The target was a GYD domain-containing protein, and the binder was an antibody Fv with heavy and light variable domains.

Target sequence: MSTQHTYRVIVRGTFDGLSPESRERLLAEVDAHGLTAMQFTTEGSLAYDRTLKHFSYRLVVVSDAADGEEMAAALAEDRVETALAGLGHGHGPLKSTVTDMDTMKINRRR

Starting design: VH: QVQLQESGPGLVKPSQTLSLTCSFSGFSLSEYREAVGWIRQPSGKGLEWLAHIDYDGDTNYNPSLKSRLTISKDTSKNQVSLKITSVTAADTAVYFCAHIRLFTYAFRYWGQGTLVTVSS VL: DIQMTQSTSSLSASVGDRVTITCRASQSIGKHLNWYQQKPGKAVKLLIYYANNLWSGVPSRFSGSGSGTDYTLTISSLQQEDFATYFCQQAYSSPFTFGQGTKLEIK

In silico complex, binder last:
């Protein structure tokens, strides 16, 4: 029997190779992707600014505690890759920060 | 638009070394969590994972074949190579390379495969 | 080695049917289970990873479920293009192993 943990994951990256259409759409939507997009959601909350350089996604991931934070990061990054590909936005490498909401303590590794 | 393509000799004689090359695009083996692996499928049989090599240069081999397998990469050329020594008829199969994303070890994108026949 | 068993080697169905394909591991694999589709002359496609995550570009009629030893791939409303062979694969431990496949045929 596995124990599920809830993780908050911040996935960060840079936009890369944006088409004119992607840039136009991102700029048109930019006001919706500021501070109000800093909430953690299951779908992932995309945040960026008018520079169209850096972005972050904030996700809630539920996965087996035995698989640890590394798996939670992997699942979150895979979801972000899928979401950005579906929107047609090119991106560079992703980096993640994971918080385990079921074991959150003051002493954190990394 | 990740793409992978296998190339190999088609026909190899018993006891020789089989050399396969995977050429890919749409990702780089210098990037975190990226890996490329090899899977084979003998005619009318199931899929068998052989080996993979990751962005960090770490290699992983199927233990039943490890003594005969060597996997290597050339990151600047976007290529991964597999060598299988001392081949027999049992090594006749379609050989696939695939893009692997670490930790899920999902084989995300596959090449079309290349048939290798081991015959005198 | 972890043996993956797909109890049904061939399954007949009609367009529009709900289809369920099962996969059993010889030991618990902790949701480390991936599903693939293979058609003759075409590249193998990933469908589902980590038991229930839909891969990019895969239609939403595909879904996965299961934990421990028993896993299921479901196609909610079968389409003409879904006639293919389906494999499960465990990603829990080396060597990574595949089920023998379930061929989905037109009825």
């Amino acid at each position: 029997m596995s124990t599920q943990h809830t993780y908050r994951v911040i996935v960060r990256g840079t936009f890369d190779g944006l088409s004119p259409e992607s840039r136009e759409r991102l700029l048109a939507e930019v006001d919706a992707h500021g501070l109000t997009a800093m909430q953690f959601t299951t779908e992932g909350s995309l945040a960026y600014d008018r520079t169209l350089k850096h972005f972050s996604y904030r996700l809630v991931v539920v996965s087996d505690a035995a698989d640890g934070e590394e798996m939670a990061a992997a699942l979150a990054e895979d979801r972000v890759e899928t979401a950005l590909a579906g929107l047609g936005h090119g991106h560079g490498p992703l980096k993640s920060t994971v918080t385990d909401m079921d074991t959150m303590k003051i002493n954190r590794r990394r | 638009q990740v793409q992978l393509q296998e190339s190999g000799p088609g026909l190899v004689k018993p006891s020789q070394t089989l050399s396969l090359t995977c050429s890919f695009s749409g990702f780089s083996l210098s990037e975190y969590r990226e890996a490329v692996g090899w899977i084979r499928q003998p005619s009318g049989k199931g899929l068998e994972w052989l080996a993979h090599i990751d962005y960090d240069g770490d290699t992983n081999y199927n233990p039943s074949l490890k003594s005969r397998l060597t996997i290597s990469k050339d990151t600047s050329k976007n290529q991964v190579s597999l060598k299988i020594t001392s081949v027999t008829a049992a090594d006749t199969a379609v050989y696939f390379c695939a893009h692997i994303r670490l930790f899920t070890y999902a084989f995300r994108y596959w090449g079309q495969g290349t048939l290798v026949t081991v015959s005198s | 080695d972890i043996q993956m068993t797909q109890s049904t080697s061939s399954l007949s169905a009609s367009v529009g049917d709900r289809v369920t394909i099962t996969c059993r591991a010889s030991q618990s694999i902790g949701k480390h289970l991936n599903w693939y589709q293979q058609k003759p002359g075409k590249a193998v496609k990933l469908l589902i990873y980590y038991a229930n995550n839909l891969w990019s570009g895969v239609p939403s009629r595909f879904s996965g479920s299961g934990s421990g030893t028993d896993y299921t791939l479901t196609i909610s409303s079968l389409q003409q293009e879904d006639f293919a062979t389906y494999f499960c694969q465990q990603a829990y431990s080396s060597p990574f192993t595949f089920g023998q496949g379930t061929k989905l045929e037109i009825k």

The site was mainly helical, with the target's nonpolar Met71, Ala74 and Leu75 lying among the acidic Asp67, Glu70, Glu77, Asp78 and Glu81. The strand residues Gln4, Ser63 and Asp64 lay alongside. In the starting design, heavy Arg33, Arg101 and Arg108 formed salt bridges with the acids, while heavy Phe103 and light Tyr49 and Tyr50 rested against the helical surface.

Numbering is sequential along each chain, and residues not designated heavy or light belong to the target. All structures and binding effects described here, however plausible, were computed rather than measured.

## Variant 1: heavy 103

Changing heavy Phe103 to Pro, in CDR-H3, gave a predicted gain and was carried forward. Proline kept the contacts with target Glu70 and Ala74 and added Met71. Hydrogen bonds also appeared from light Lys31 to target Gln4 and from light Tyr49 to target Asp78. The constrained ring may have settled the loop against the nonpolar patch.

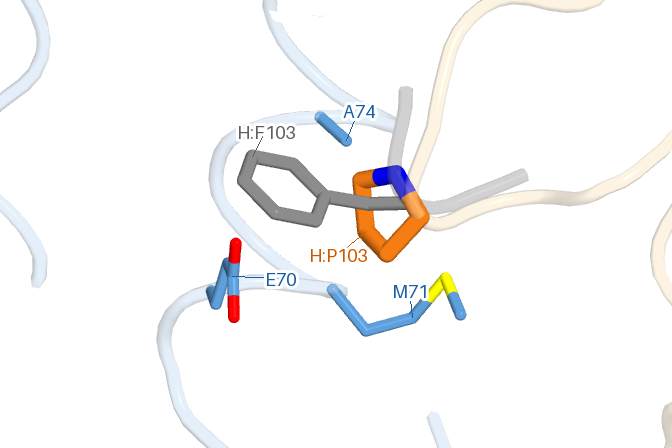
Heavy Phe103 to Pro, with the old side chain in gray, the new one in orange, and target Glu70, Met71 and Ala74 in blue. Only one of the repeated predictions is pictured each time, with dashes for its possible hydrogen bonds; the text follows the consensus of the predictions, so the two can differ.

## Variant 2: heavy 104 and light 53

Heavy Thr104 to Leu with light Asn53 to Val was predicted to be neutral and was not retained. Leucine packed against target Met71 and Leu75, which threonine had only grazed, while valine in CDR-L2 remained peripheral. Light Tyr49 lost its packing on target Leu75 and Asp78, so one set of contacts may simply have replaced another.

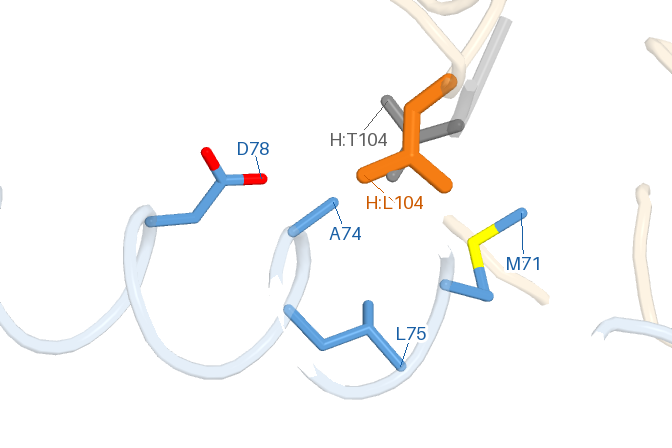
Heavy Thr104 to Leu beside target Met71, Ala74, Leu75 and Asp78.

## Variant 3: light 32 and 53

With light His32 to Tyr and light Asn53 to Ser, the modelled interface deteriorated. Tyrosine in CDR-L1 preserved the hydrogen bond to target Asp67 and reached Met71, whereas serine scarcely met Leu75. Losses elsewhere, including the bond from light Lys31 to target Gln4, may have outweighed the added packing.

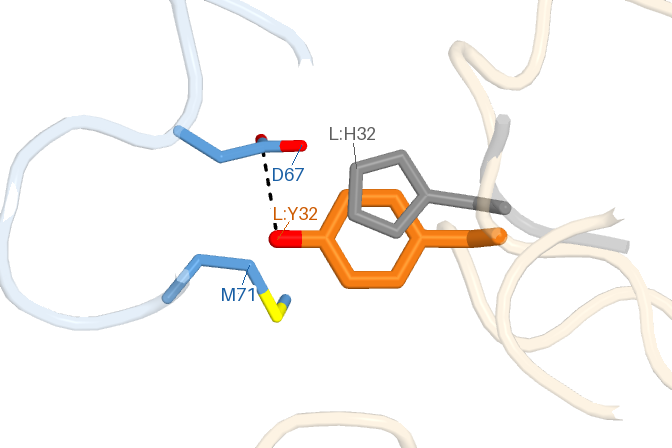
Light His32 to Tyr near target Asp67 and Met71.

## Variant 4: heavy 33 and 103

Heavy Arg33 to Lys with heavy Pro103 to Tyr produced a large predicted loss. The CDR-H1 arginine had touched target Ala74 and paired with Glu77, and the proline had covered Glu70, Met71 and Ala74. The variant could not be placed reliably on the target, leaving the structural cause unknown.

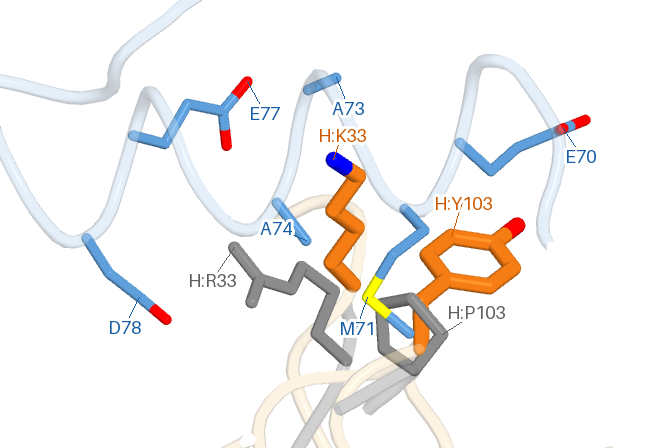
Heavy Arg33 to Lys and Pro103 to Tyr, with target Glu70, Met71, Ala73, Ala74, Glu77 and Asp78.

## Variant 5: light 31 and 55

Light Lys31 to Leu and light Trp55 to Phe improved the modelled interface, and both joined the best design so far. Leucine exchanged a hydrogen bond to target Gln4 for packing on Gln4 and Ser63, suggesting that these polar strand residues could support a nonpolar neighbour. Light position 55 made no persistent contact before or after, although its contribution was not isolated. Heavy Arg101 gained a salt bridge to target Asp78, while heavy Arg33 lost one to Glu77.

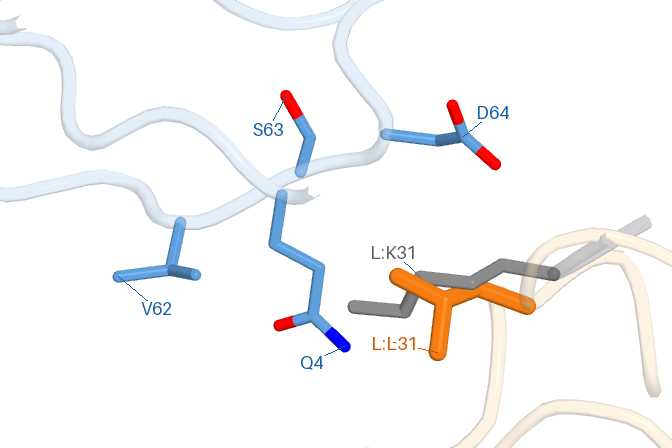
Light Lys31 to Leu beside target Gln4, Val62, Ser63 and Asp64.

## Variant 6: heavy 103 and 104

The combination of heavy Pro103 to Gln and heavy Thr104 to Trp was far inferior by the score. Glutamine gave up target Met71, while tryptophan spread over Ala74, Leu75 and Asp78. The salt bridges from heavy Arg33 to target Asp78 and from heavy Arg101 to target Glu81 disappeared, perhaps because the bulky indole crowded the arginines.

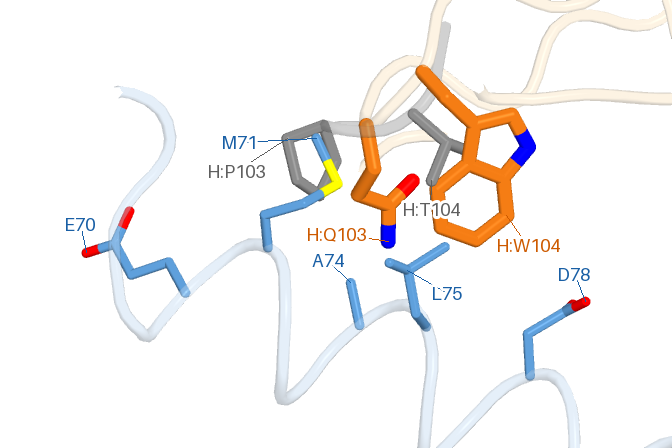
Heavy Pro103 to Gln and Thr104 to Trp, with target Glu70, Met71, Ala74, Leu75 and Asp78.

## Variant 7: heavy 103 and 104

Heavy Pro103 to Leu with heavy Thr104 to Asp was predicted to be deleterious. Leucine kept target Met71 but traded Ala74 for Glu70. Aspartate replaced a lightly engaged threonine with a negative charge close to target Asp78. Repulsion was a likely cause, though the two edits were not separated.

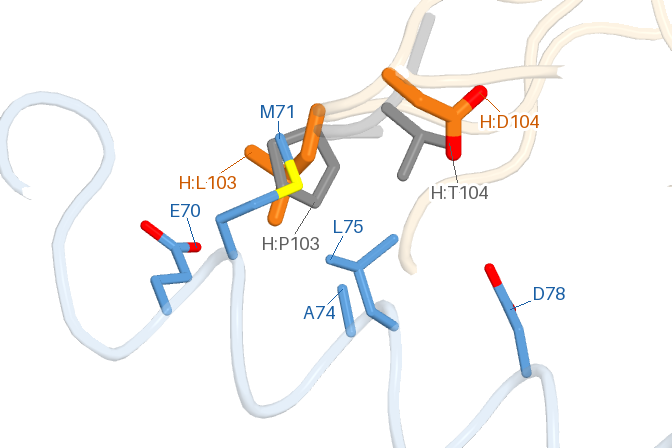
Heavy Pro103 to Leu and Thr104 to Asp, with target Glu70, Met71, Ala74, Leu75 and Asp78.

## Variant 8: light 49

The framework edit light Tyr49 to Trp caused a large predicted loss. Tryptophan maintained the packing on target Leu75 and added Asp78, and heavy Arg33 regained its salt bridge to target Glu77. These contacts did not explain the result.

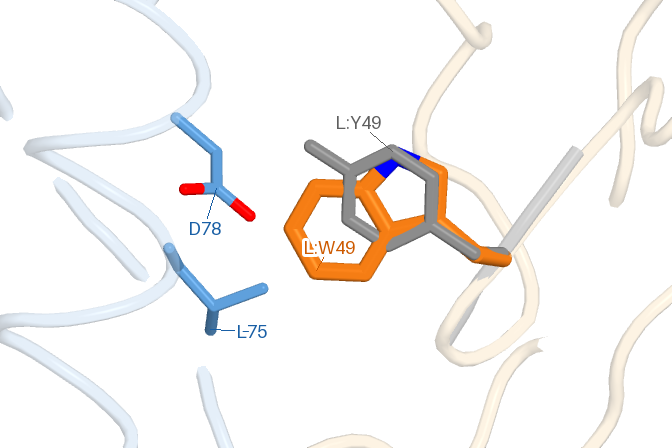
Light Tyr49 to Trp next to target Leu75 and Asp78.

## Variant 9: heavy 103

On its own, heavy Pro103 to Tyr was predicted to be neutral, and proline stayed. Tyrosine retained target Met71 and Ala74 and extended to Glu70, while heavy Arg108 paired with target Glu81. The position could therefore accommodate an aromatic ring. This suggested that the loss in variant 4 involved the lysine or the combination, although the light chain had since changed.

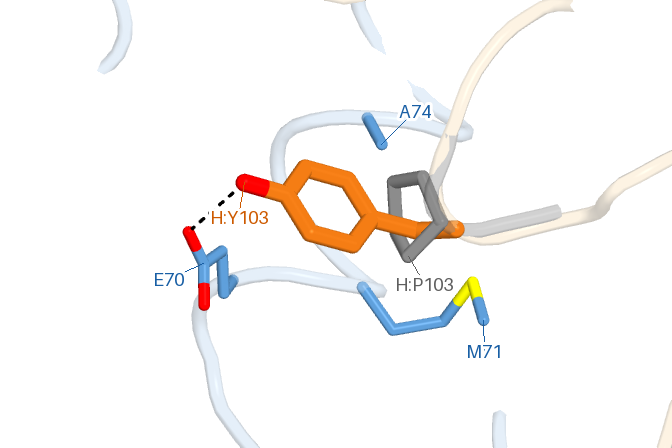
Heavy Pro103 to Tyr alongside target Glu70, Met71 and Ala74.

## Variant 10: heavy 33 and light 50

When heavy Arg33 to Leu was paired with light Tyr50 to Asn, the modelled interface deteriorated sharply. Leucine kept neither the packing on target Ala74 nor the salt bridge to Asp78. The CDR-L2 tyrosine had lain against target Ser63, Asp67, Met71 and Leu75, hydrogen bonding to Asp67 and the Asp64 backbone; asparagine retained only Leu75. Either edit could have been costly.

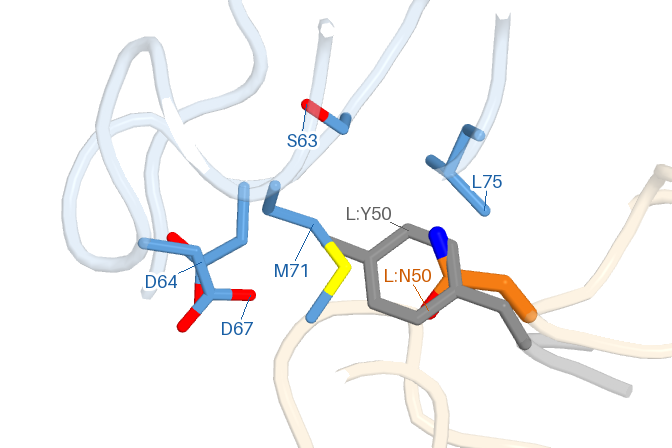
Light Tyr50 to Asn among target Ser63, Asp64, Asp67, Met71 and Leu75.

## Variant 11: light 31

Light Leu31 to Asn was inferior by the score to the best design so far. Where leucine had packed against target Gln4 and Ser63, asparagine only brushed Gln4 and Asp64. Since the side chains are broadly similar in size, the result pointed to the value of nonpolar packing here.

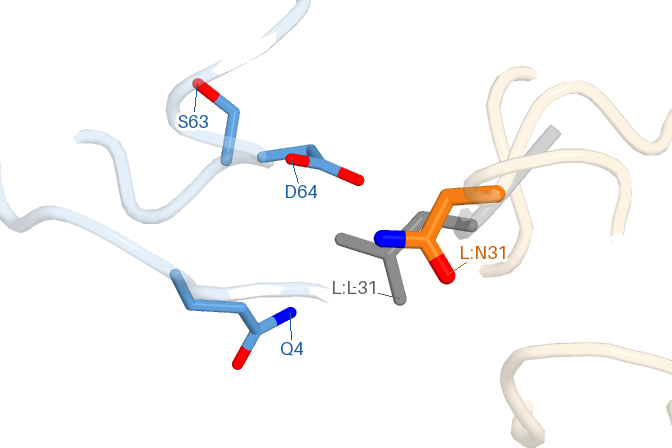
Light Leu31 to Asn near target Gln4, Ser63 and Asp64.

## Variant 12: light 31

Light Leu31 to Asp was predicted to be strongly deleterious. Aspartate formed a hydrogen bond to target Gln4 but surrendered the packing on Gln4 and Ser63. A carboxylate is costly to remove from water, and it probably suited this already acidic site poorly.

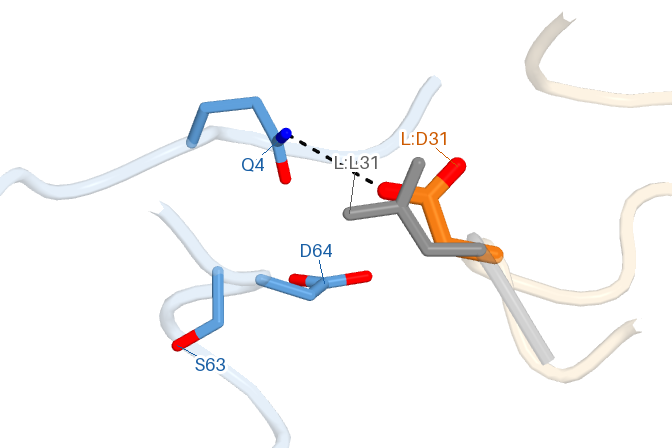
Light Leu31 to Asp near target Gln4, Ser63 and Asp64.

## Variant 13: light 49 and 53

Light Tyr49 to Arg with light Asn53 to Phe brought a large predicted loss. Arginine left target Leu75 and paired with Asp78, while heavy Arg101 lost its own bridge to that residue, suggesting competition for one acid. Phenylalanine contacted target Val61, Leu75 and Arg79 but could not reproduce the asparagine's hydrogen bond to Arg79.

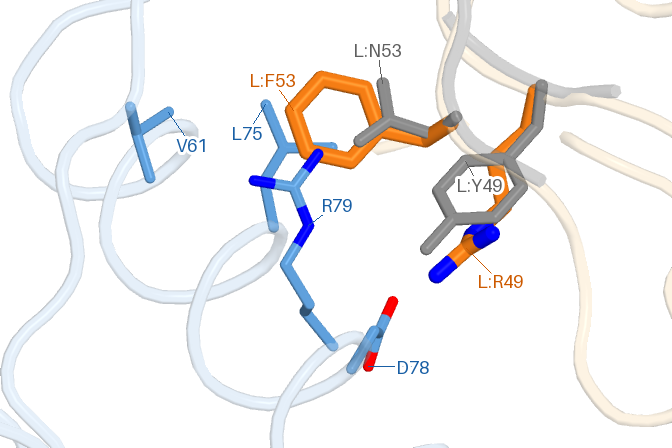
Light Tyr49 to Arg and Asn53 to Phe, with target Val61, Leu75, Asp78 and Arg79.

## Variant 14: light 32

Light His32 to Gly left the design about level by the score and was not kept. The hydrogen bond and packing with target Asp67 vanished, while heavy Arg33 gained a salt bridge to target Glu77. The histidine's contacts apparently contributed little, or their removal was compensated.

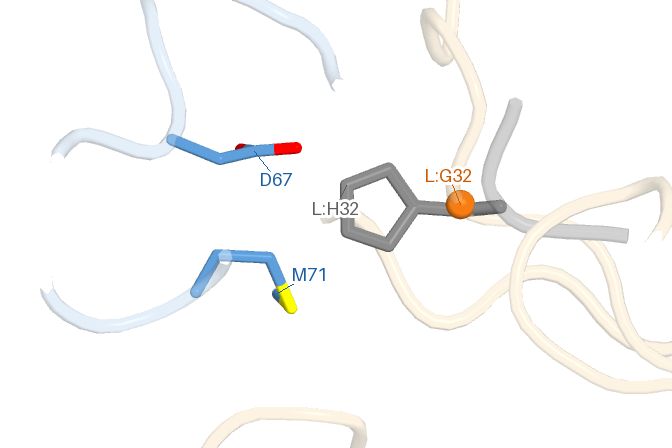
Light His32 to Gly beside target Asp67 and Met71.

## Variant 15: light 32 and 33

Light His32 to Arg with light Leu33 to Val was predicted to be beneficial, and both edits were carried forward. Arginine replaced the hydrogen bond and packing at target Asp67 with a salt bridge, plausibly matching the acid better than a largely uncharged histidine. Heavy Arg33 and Arg108 also gained bridges to target Glu77 and Glu81, respectively. Neither residue at light position 33 engaged the target consistently, but an indirect effect remained possible.

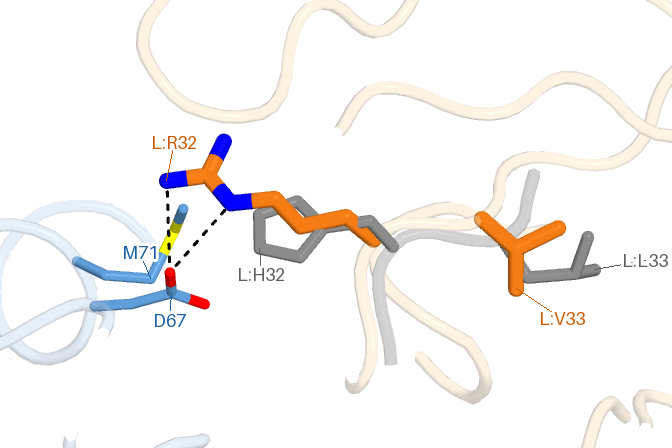
Light His32 to Arg and Leu33 to Val, with target Asp67 and Met71.

## Variant 16: heavy 33

Changing heavy Arg33 to Ser gave a predicted loss. The short, uncharged serine lost the packing on target Ala74 and the salt bridges to Glu77 and Asp78. Heavy Arg108 picked up target Asp78, but this apparently did not make up the difference.

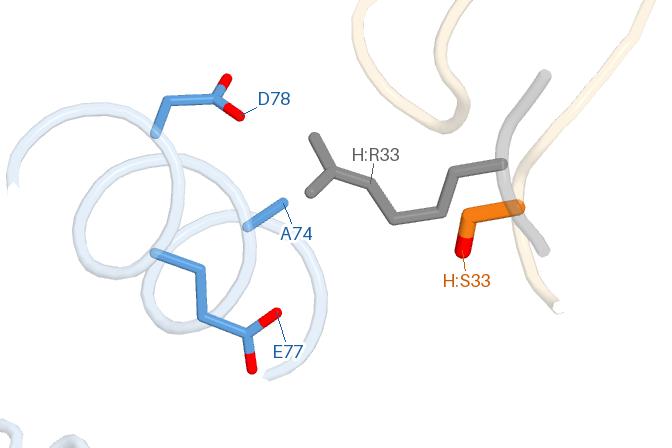
Heavy Arg33 to Ser with target Ala74, Glu77 and Asp78.

## Variant 17: heavy 33 and light 32

With heavy Arg33 to Lys and light Arg32 to Gly, the modelled interface deteriorated. Lysine paired with target Glu70 instead of Glu77 and Asp78, so conserving the charge did not conserve the partners. Glycine removed the salt bridge to target Asp67, and both changes may have contributed.

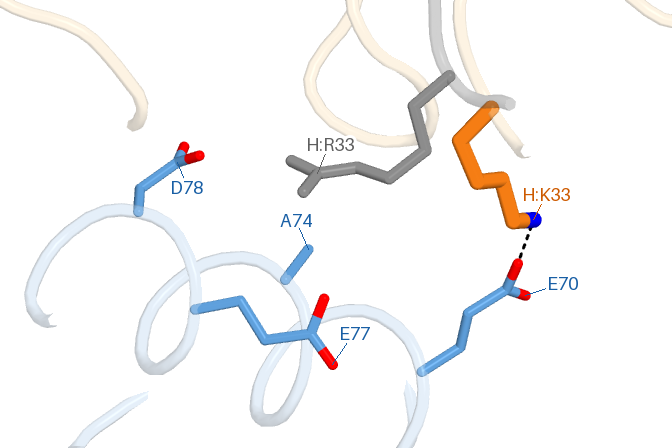
Heavy Arg33 to Lys with target Glu70, Ala74, Glu77 and Asp78.

## Variant 18: heavy 103 and light 50

Heavy Pro103 to Tyr together with light Tyr50 to Trp was far inferior by the score. No dependable binding geometry emerged for comparison with the old contacts around target Asp67 and Met71. Because the heavy edit alone had been neutral in an earlier background, suspicion fell on tryptophan, which is larger than tyrosine and lacks its hydroxyl.

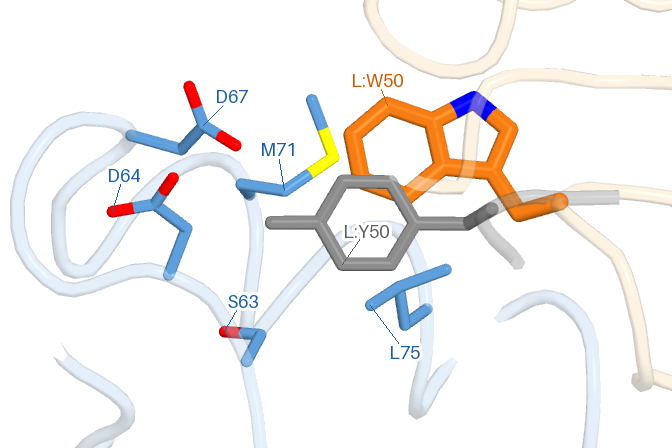
Light Tyr50 to Trp with target Ser63, Asp64, Asp67, Met71 and Leu75.

## The final design and the target's preferences

The best design overall was variant 15, which was far superior to the start by the score and had a confidently predicted interface. It carried heavy Phe103 to Pro and the light edits Lys31 to Leu, His32 to Arg, Leu33 to Val and Trp55 to Phe.

Final design: VH: QVQLQESGPGLVKPSQTLSLTCSFSGFSLSEYREAVGWIRQPSGKGLEWLAHIDYDGDTNYNPSLKSRLTISKDTSKNQVSLKITSVTAADTAVYFCAHIRLPTYAFRYWGQGTLVTVSS VL: DIQMTQSTSSLSASVGDRVTITCRASQSIGLRVNWYQQKPGKAVKLLIYYANNLFSGVPSRFSGSGSGTDYTLTISSLQQEDFATYFCQQAYSSPFTFGQGTKLEIK

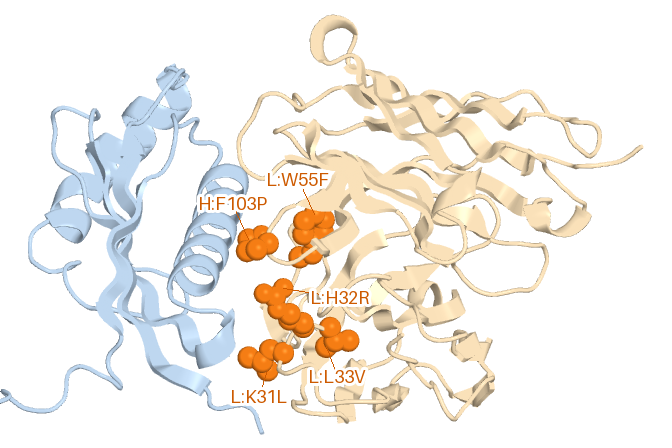
The final complex, with the target in pale blue, the binder in pale orange and the side chains that differ from the start as orange spheres.

The predictions favored arginines facing the target's acids: heavy Arg33 at Glu77 and Asp78, heavy Arg101 at Asp78 and Glu81, heavy Arg108 at Glu81, and light Arg32 at Asp67. Of these, only heavy Arg33 was supported by an isolated edit. Over the nonpolar patch they favored proline at heavy 103, with tyrosine about equal, and tyrosines at light 49 and 50, the latter combining packing with hydrogen bonds. Light 31 was best served by leucine against the strand residues, while light Asn53 supplied a hydrogen bond to target Arg79.

The predictions disfavored Asn or Asp at light 31, Ser at heavy 33 and Trp at light 49. Paired edits argued, less directly, against Asp or Trp at heavy 104, Arg at light 49 and replacement of light Tyr50. Extra contacts or positive charge were not sufficient for a predicted gain, and the favored design combined its nonpolar packing with an intact network of salt bridges.